Nanobody mutations at the interface with a DUF924 domain-containing protein

Target, a DUF924 domain-containing protein: MPLAEILLLDQFTRNIFRGQPRAFAGDARALALAQGLVASGADRALTTIERWFAYLPFEHAESLALQDESVRLFGALAAEDGRLADALDYAERHRDVIRRFGRFPHRNAVLGRTSTAAEQEYLAQPGAGF

Starting binder, a 125-residue nanobody: QVQLQESGGGLVQAGGSLRLSCAASGRTDDIIFMGWFRQAPGKEREFVAAIFASTGSKKYVDSVKGRFTISRDNSKNTVYLEMNSLKPEDTAVYYCGALVFERLGDHRSGAYYYWGQGTQVTVSS

This is the structural model for those sequences.
């Protein structure tokens, strides 16, 4: 069941390894599984809440193309299920950051990446990093 | 909120068996996934086994396949881990974990994680 693996790789790693690079180590594999679910249509057999979890790897990706797919997928969920109405807003906010910087600046310190001046200005704002 | 309570840990000789229980209470209807993780001294918490609430599908780490079995009671609020053919390498604190989707008032809807306090399993040679 691909959703089980996505949850372990994308969600539990972030919870268990918070503040460590390992929190993100499963992201590429989780994304591949999520892409497979969407491409095959197997995601449509999931409940709307299960799909919310299955699509998070797209929202977490440091790629504008994958962020565009995230907005499409979470937009469909928000339209389908009012319990998920905020999903589109969060997807759009993630995409705005990737459109602006090409990556998530709030990960820079954990990943040992040097922040640019523009990223430092962003990180100084309240609410940076979602 | 969800509260998780583990029980059933203890000291056992290699080759022996133990059964762990995890009882969930509180707002259990939104639990997506319940499972077991373990942490040996000086090591990081690692996944052991889990069960999906919607389908009953089970996932195991490779090192326990064929030895450990996850199950749940009819209420779906209690999850069990039957541990057979125990090895000294299985010695750890075992934590019950749950993944919940929650809608909170002015909070963002999303994934919330709940952990029990852990139960010690010690396997001696």
């Amino acid at each position: 069941m691909p959703l089980a693996e996505i949850l372990l790789l994308d969600q539990f790693t972030r919870n268990i390894f918070r503040g460590q690079p390992r929190a993100f180590a499963g992201d590429a594999r989780a994304l591949a599984l999520a892409q497979g679910l969407v491409a095959s249509g197997a995601d449509r057999a999931l409940t709307t809440i299960e799909r919310w979890f299955a699509y998070l790897p797209f929202e977490h990706a440091e790629s504008l193309a994958l962020q565009d797919e995230s907005v499409r997928l979470f937009g469909a969920l928000a339209a389908e299920d009012g319990r998920l109405a905020d999903a589109l807003d969060y997807a759009e906010r993630h995409r705005d950051v990737i459109r602006r910087f090409g990556r998530f600046p709030h990960r820079n310190a954990v990943l040992g990446r040097t922040s640019t001046a523009a990223e430092q200005e962003y990180l100084a704002q309240p609410g940076a990093g979602f | 909120q969800v509260q998780l309570q583990e029980s059933g840990g203890g000291l056992v000789q290699a080759g022996g068996s133990l059964r762990l229980s995890c009882a969930a209470s509180g707002r259990t209807d939104d639990i997506i996934f319940m499972g077991w993780f373990r942490q040996a001294p000086g090591k990081e918490r690692e996944f052991v086994a889990a069960i999906f609430a919607s389908t009953g599908s089970k996932k195991y780490v490779d090192s326990v396949k064929g030895r450990f079995t996850i199950s749940r009671d009819n209420s779906k609020n209690t999850v069990y881990l039957e541990m057979n053919s125990l090895k000294p390498e299985d010695t750890a604190v075992y934590y019950c974990g749950a993944l919940v989707f929650e809608r909170l008032g002015d909070h963002r809807s999303g994934a919330y994680y709940y952990w029990g306090q852990g139960t010690q399993v010690t396997v001696s040679s």

The site is largely helical. Target Leu7, Leu8, Phe12, Ile49, Trp52 and Phe53 offer nonpolar surface, while target Glu5, Gln11, Asn15 and Glu50 offer polar partners. The binder meets them with its three CDR loops and several framework residues.

All structures and changes in binding are computed, not measured, and come from a model that scores predicted interfaces. Numbering is sequential along each chain and follows no antibody scheme. Residues belong to the binder unless marked as target, and each candidate is compared with the parent sequence, the best design up to that point.

1. The mutation p.Gly110Leu adds a side chain at a CDR3 position that only grazes target Trp52. The candidate is inferior by the score. Leucine gains no real contact, while Phe37, Leu99 and Arg103 lose interactions with target Ile16, Phe12 and the Arg83 backbone, respectively. The added bulk may shift how the binder sits.

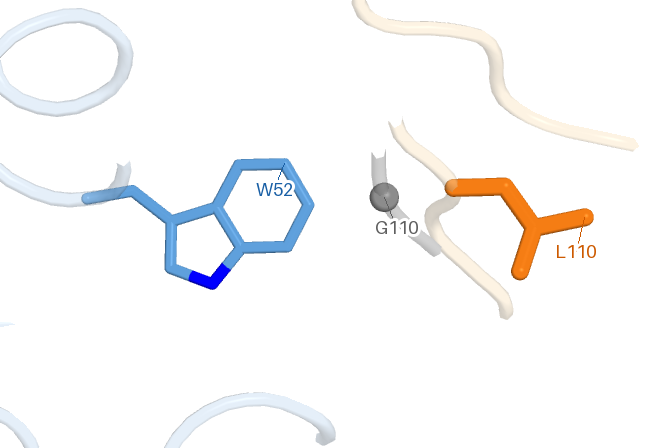
Close-up of p.Gly110Leu, with the old residue gray, the new one orange and target Trp52 blue. Each close-up shows one of several predicted models, with close polar atoms joined by dashes; a bond that most other predictions lack is treated as absent in the text.

2. In CDR2, p.Ser54Val replaces a serine hydrogen-bonded to target Glu50. By the score, the result is inferior. Valine merely brushes the glutamate, and its lack of a side-chain hydrogen-bond donor is the likely cost.

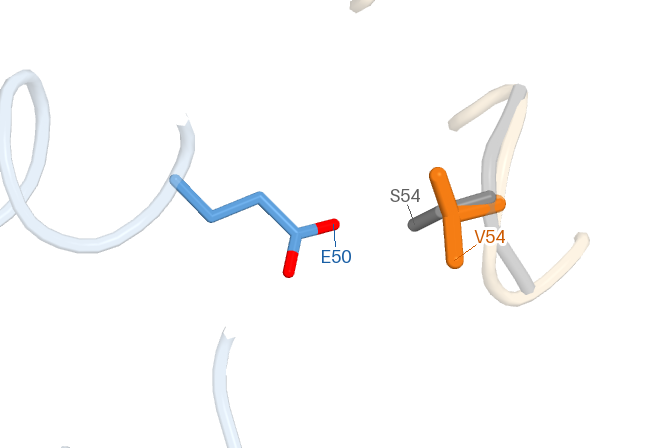
Mutation p.Ser54Val with target Glu50.

3. Candidate p.Ser54Asn/p.Phe101Leu alters the same serine and a CDR3 phenylalanine lying against target Ile49, Trp52, Phe53 and Leu84. It scores as far inferior, and no reliable complex is predicted. Losing the ring from that hydrophobic patch is a plausible cause, although the two effects cannot be separated.

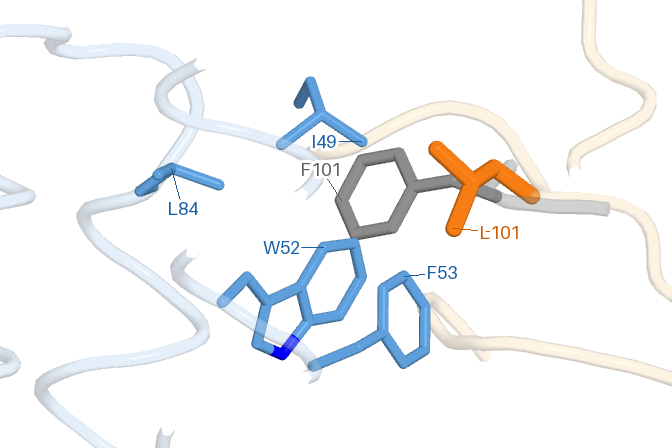
Mutation p.Phe101Leu with target Ile49, Trp52, Phe53 and Leu84.

4. With p.Thr55Pro, proline replaces a CDR2 residue in marginal contact with target Met1. The score is essentially unchanged. Proline is equally peripheral, suggesting that this side chain contributes little.

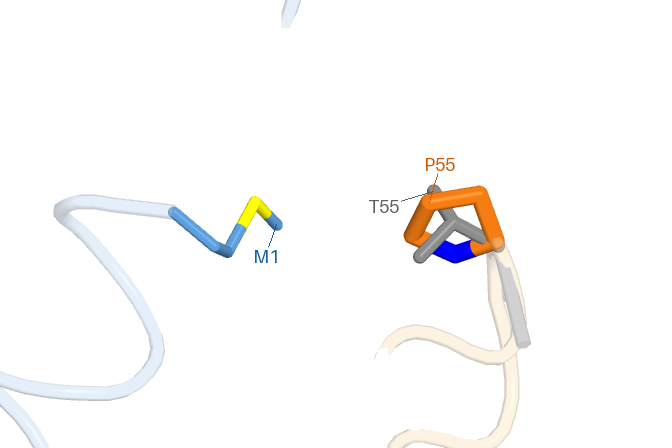
Mutation p.Thr55Pro with target Met1.

5. The pair p.Lys59Arg/p.Tyr113Gly spans two loops. Lys59 in CDR2 forms a salt bridge with target Glu5 and touches target Leu8. Tyr113 in CDR3 covers target Gln11, Phe12 and Asn15, hydrogen-bonding to the glutamine's side chain and backbone. The candidate is far inferior and cannot be placed confidently. Since arginine keeps the charge, removal of the tyrosine side chain is the likelier cause.

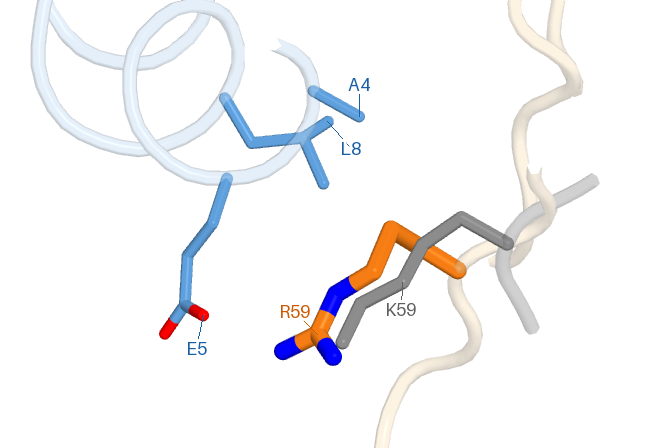
Mutation p.Lys59Arg with target Ala4, Glu5 and Leu8.

6. In p.Phe33Glu/p.Phe52Gln, polar residues replace a CDR1 ring resting on target Phe12 and a CDR2 ring contacting target Met1, Leu3, Ala4 and Leu7. The score rates this far inferior. No dependable binding mode emerges, probably because one or both polar groups suit this hydrophobic surface poorly.

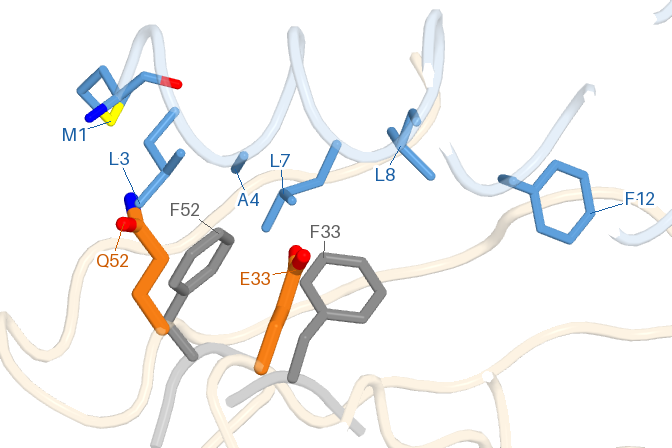
Mutations p.Phe33Glu/p.Phe52Gln with target Met1, Leu3, Ala4, Leu7, Leu8 and Phe12.

7. Candidate p.Gly110Ala/p.Ala111Phe enlarges Gly110, which skims target Trp52, and Ala111, which sits against target Trp52 and Phe53. It is far inferior by the score, and its placement is uncertain. A phenyl ring may not fit at 111, though the glycine substitution could also contribute.

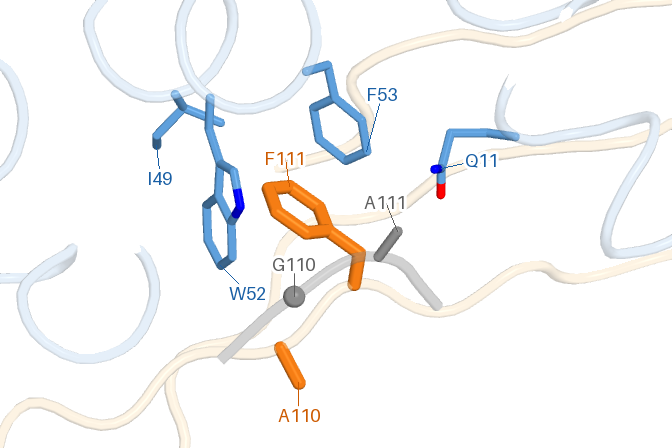
Mutations p.Gly110Ala/p.Ala111Phe with target Gln11, Ile49, Trp52 and Phe53.

8. The mutation p.Phe52Leu exchanges the ring against target Met1, Leu3, Ala4 and Leu7 for a smaller hydrophobe. The candidate is far superior by the score and replaces the starting design as the parent sequence. Leu52 keeps only target Met1 and Leu3, while Phe33 gains target Ala4. Leucine may let neighbouring residues settle better, but the contacts do not explain so large a gain.

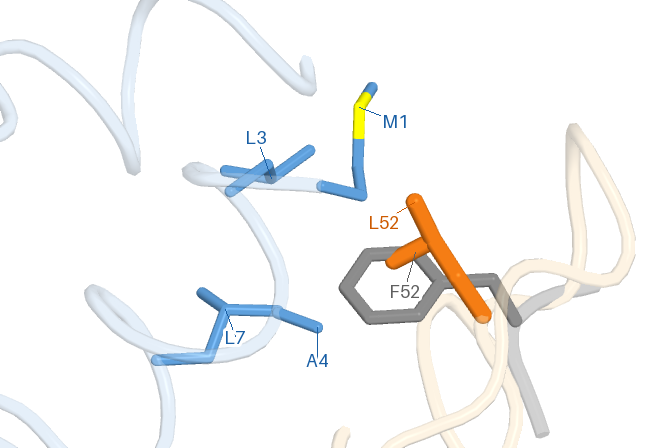
Mutation p.Phe52Leu with target Met1, Leu3, Ala4 and Leu7.

9. In CDR3, p.Arg108Val shortens a side chain that leans on target Tyr90. This proves inferior to the parent sequence. Valine makes no lasting contact, and the Ser109 backbone loses its hydrogen bond to target Asp86. Arginine's reach probably helps hold this stretch against the target.

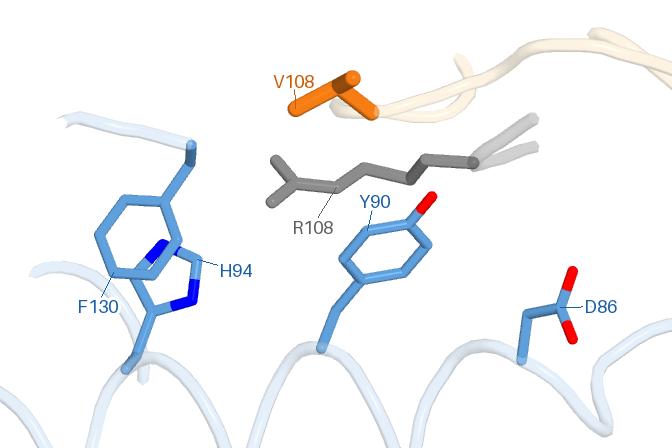
Mutation p.Arg108Val with target Asp86, Tyr90, His94 and Phe130.

10. Candidate p.Ser54Arg/p.Arg103Ile replaces the serine bonded to target Glu50 and an arginine touching target Arg83. It is superior by the score, and both mutations are carried forward. Arg54 forms a salt bridge with target Glu50, hydrogen-bonds to the target Ala45 backbone and lies along target Thr47 and Glu50. Ile103 keeps the contact with target Arg83 without a like charge. Either change could outweigh the losses: Phe33 leaves target Ala4, and Leu52 and Ser57 leave target Met1.

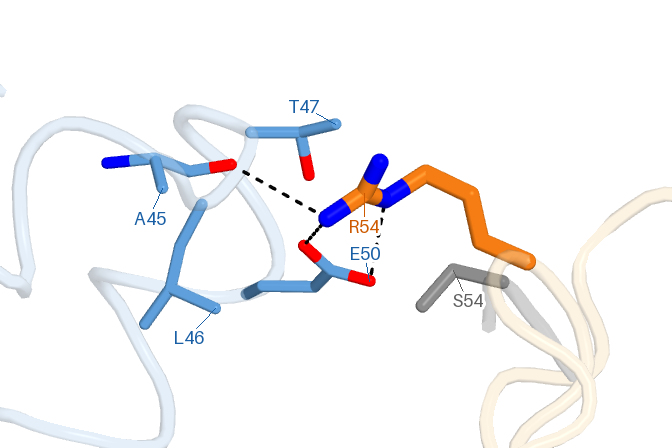
Mutation p.Ser54Arg with target Ala45, Leu46, Thr47 and Glu50.

11. The pair p.Ile32Leu/p.Ala111Ser changes a CDR1 isoleucine on target Ile49 and Phe53 and the alanine on target Trp52 and Phe53. It scores as inferior. Both new residues keep target Phe53 but lose their other partner, and Phe101 loses target Leu84. A new hydrogen bond from Ser111 to target Gln11 apparently fails to repay the lost packing.

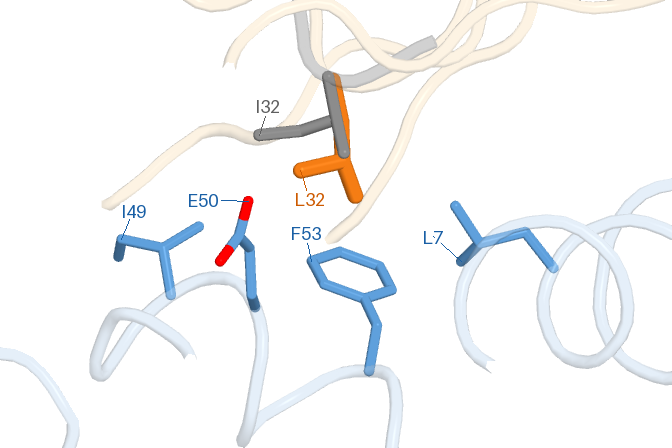
Mutation p.Ile32Leu with target Leu7, Ile49, Glu50 and Phe53.

12. In p.Phe33Met/p.Tyr113Ile, two aromatic residues are replaced. Phe33 by now contacts target Leu7, Leu8 and Phe12, and Tyr113 still covers target Gln11, Phe12 and Asn15 with its hydrogen bonds intact. Superior by the score, this candidate becomes the parent sequence. Met33 adds target Ala4, Ile113 retains the packing without the hydrogen bonds, and Leu99 gains target Gln11. Nonpolar fit seems to matter more here than those bonds, though neither mutation is tested alone.

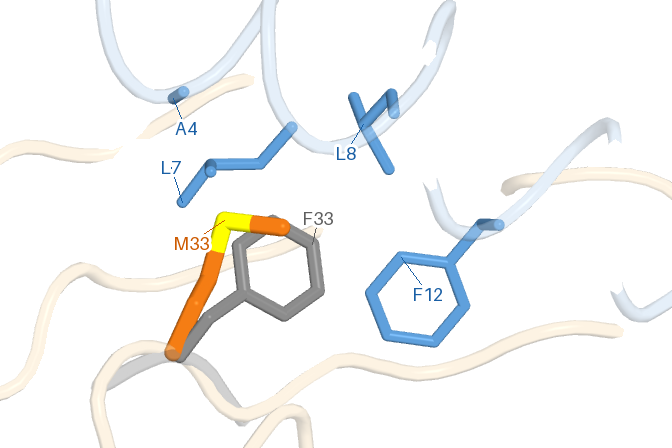
Mutation p.Phe33Met with target Ala4, Leu7, Leu8 and Phe12.

13. Candidate p.Ile32Met/p.Ile113Arg replaces one isoleucine on target Ile49 and Phe53 and another on target Gln11, Phe12 and Asn15. The score marks it inferior. Those contacts persist, Met32 adds target Glu50, Arg113 hydrogen-bonds to target Gln11, and Arg45 reaches target Ile16. However, Arg113 lies near target Arg18, and repulsion may outweigh these additions.

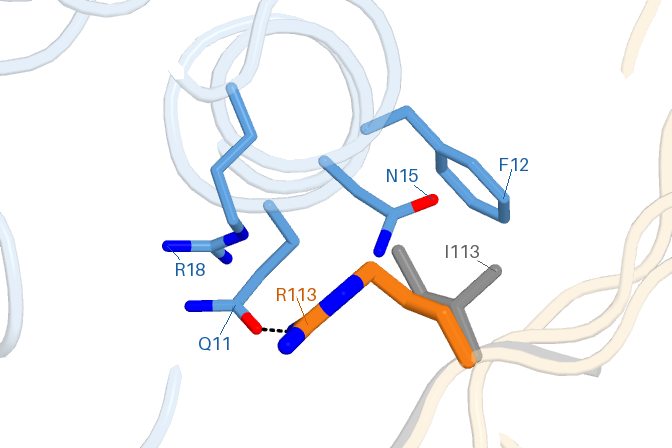
Mutation p.Ile113Arg with target Gln11, Phe12, Asn15 and Arg18.

14. The pair p.Ile32Pro/p.Arg54Tyr alters the isoleucine on target Ile49 and Phe53 and the arginine engaging target Ala45, Thr47 and Glu50. The result is far inferior. Pro32 loses target Ile49, and Tyr54 keeps the packing but neither the salt bridge nor the hydrogen bond. These losses probably dominate a new salt bridge between Glu44 and target Arg22.

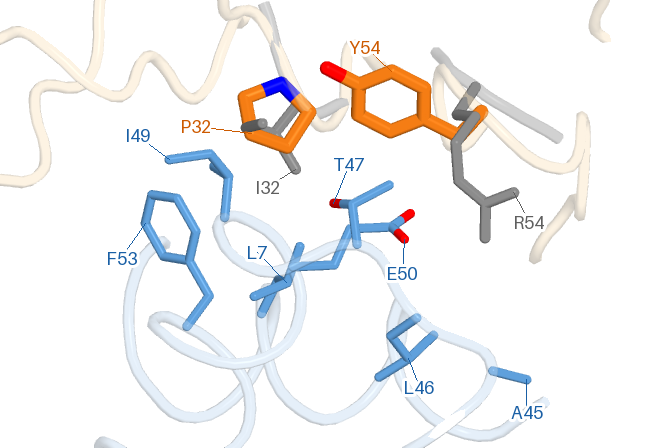
Mutations p.Ile32Pro/p.Arg54Tyr with target Ala45, Thr47, Ile49, Glu50 and Phe53.

15. Candidate p.Met33Leu/p.Ala111Pro changes the methionine on target Ala4, Leu7, Leu8 and Phe12 and the alanine on target Trp52 and Phe53. It scores about level with the parent sequence, which is retained. Leu33 loses target Leu8 while Pro111 adds target Gln11, so the effects may be small or may cancel.

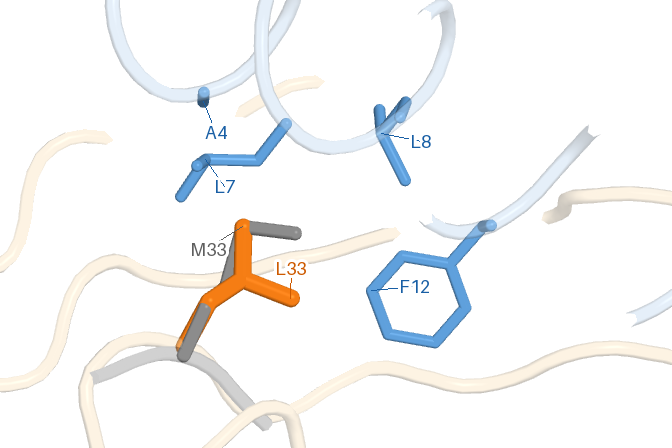
Mutation p.Met33Leu with target Ala4, Leu7, Leu8 and Phe12.

16. With p.Phe101Tyr/p.Gly110Asp, the ring on target Ile49, Trp52, Phe53 and Leu84 acquires a hydroxyl, and the position grazing target Trp52 acquires a charge. The score hardly moves, and neither mutation is kept. Tyr101 has the same partners, Asp110 stays peripheral, and the Ser109 backbone bonds to target Asp86. Preserving the ring probably preserves the fit.

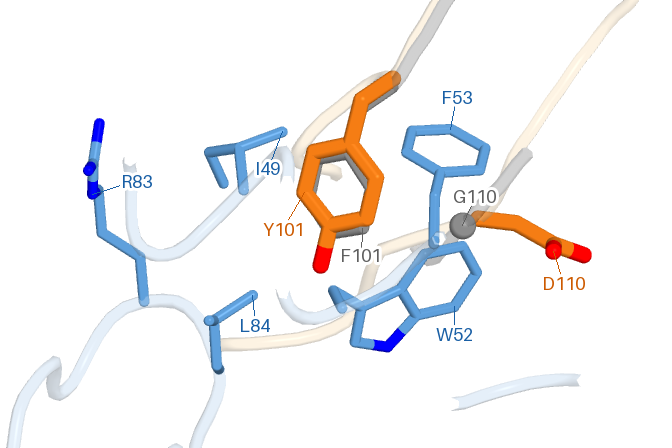
Mutations p.Phe101Tyr/p.Gly110Asp with target Ile49, Trp52, Phe53, Arg83 and Leu84.

17. The pair p.Leu52Met/p.Ile113Val replaces a leucine now on target Leu3 and Ala4 and the isoleucine on target Gln11, Phe12 and Asn15. It is about equivalent by the score and is not adopted. Met52 adds target Leu7, Val113 loses target Gln11, and Arg45 and Lys59 gain target Ile16 and Leu8, respectively. Modest exchanges among hydrophobes appear tolerated.

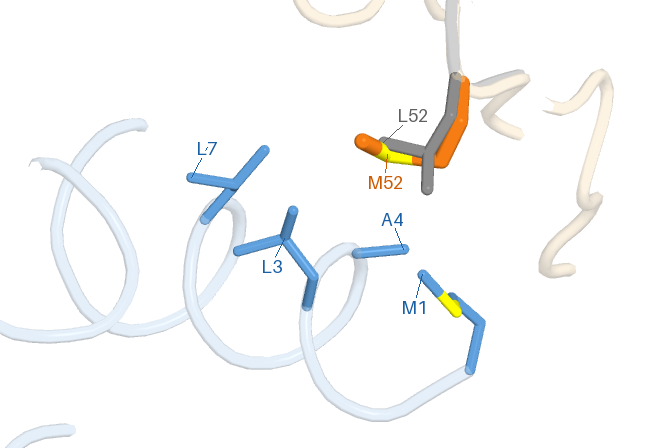
Mutation p.Leu52Met with target Met1, Leu3, Ala4 and Leu7.

18. The mutation p.Lys59Gly removes the side chain that forms a salt bridge with target Glu5. The candidate is comparable by the score, and the parent sequence stands. Gly59 only brushes target Met1, so the bridge seems to add little, perhaps because water competes for both charges.

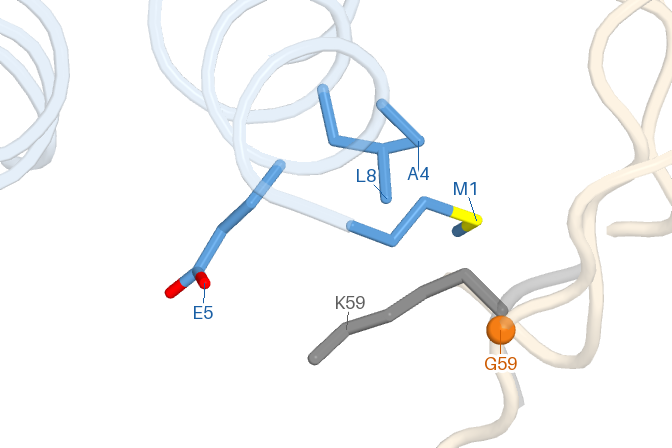
Mutation p.Lys59Gly with target Met1, Ala4, Glu5 and Leu8.

The best design is candidate 12: QVQLQESGGGLVQAGGSLRLSCAASGRTDDIIMMGWFRQAPGKEREFVAAILARTGSKKYVDSVKGRFTISRDNSKNTVYLEMNSLKPEDTAVYYCGALVFEILGDHRSGAYIYWGQGTQVTVSS

It carries p.Phe33Met/p.Phe52Leu/p.Ser54Arg/p.Arg103Ile/p.Tyr113Ile, is far superior to the starting design by the score, and has a confidently predicted interface.

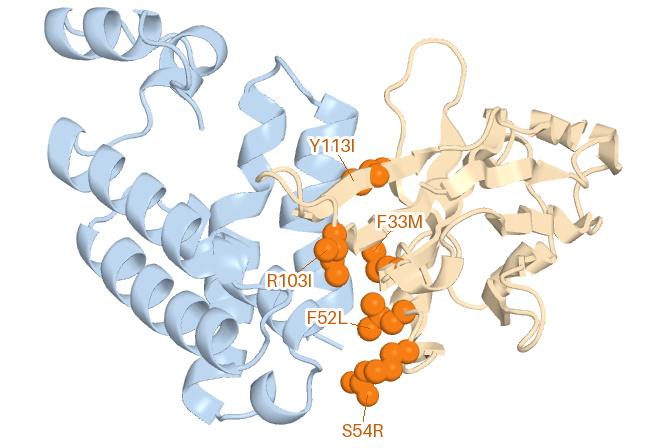
The final complex, with the target pale blue, the binder pale orange and side chains that differ from the start as orange spheres.

Against this target, the predictions favor hydrophobic coverage of two patches. Met33, Leu52, Leu99 and Ile113, with framework Phe37, Phe47 and Trp115, cover the stretch from target Leu3 to Ile16. Medium-sized nonpolar side chains suit positions 33, 52 and 113, although only leucine at 52 shows its benefit in isolation. Around target Ile49, Trp52 and Phe53, the favored residues are isoleucine at 32, an aromatic ring at 101 and a compact nonpolar residue at 111.

Beyond these patches, the predictions favor arginine at 54, facing target Glu50, in combination with isoleucine at 103. They prefer arginine to valine at 108, while the salt bridge from 59 appears dispensable. They disfavor valine at 54 and leucine at 110. On the weaker evidence of paired mutations, they also argue against polar residues at 33 and 52, proline at 32, tyrosine at 54, loss of the ring at 101, a large ring at 111, and glycine or a positive charge at 113.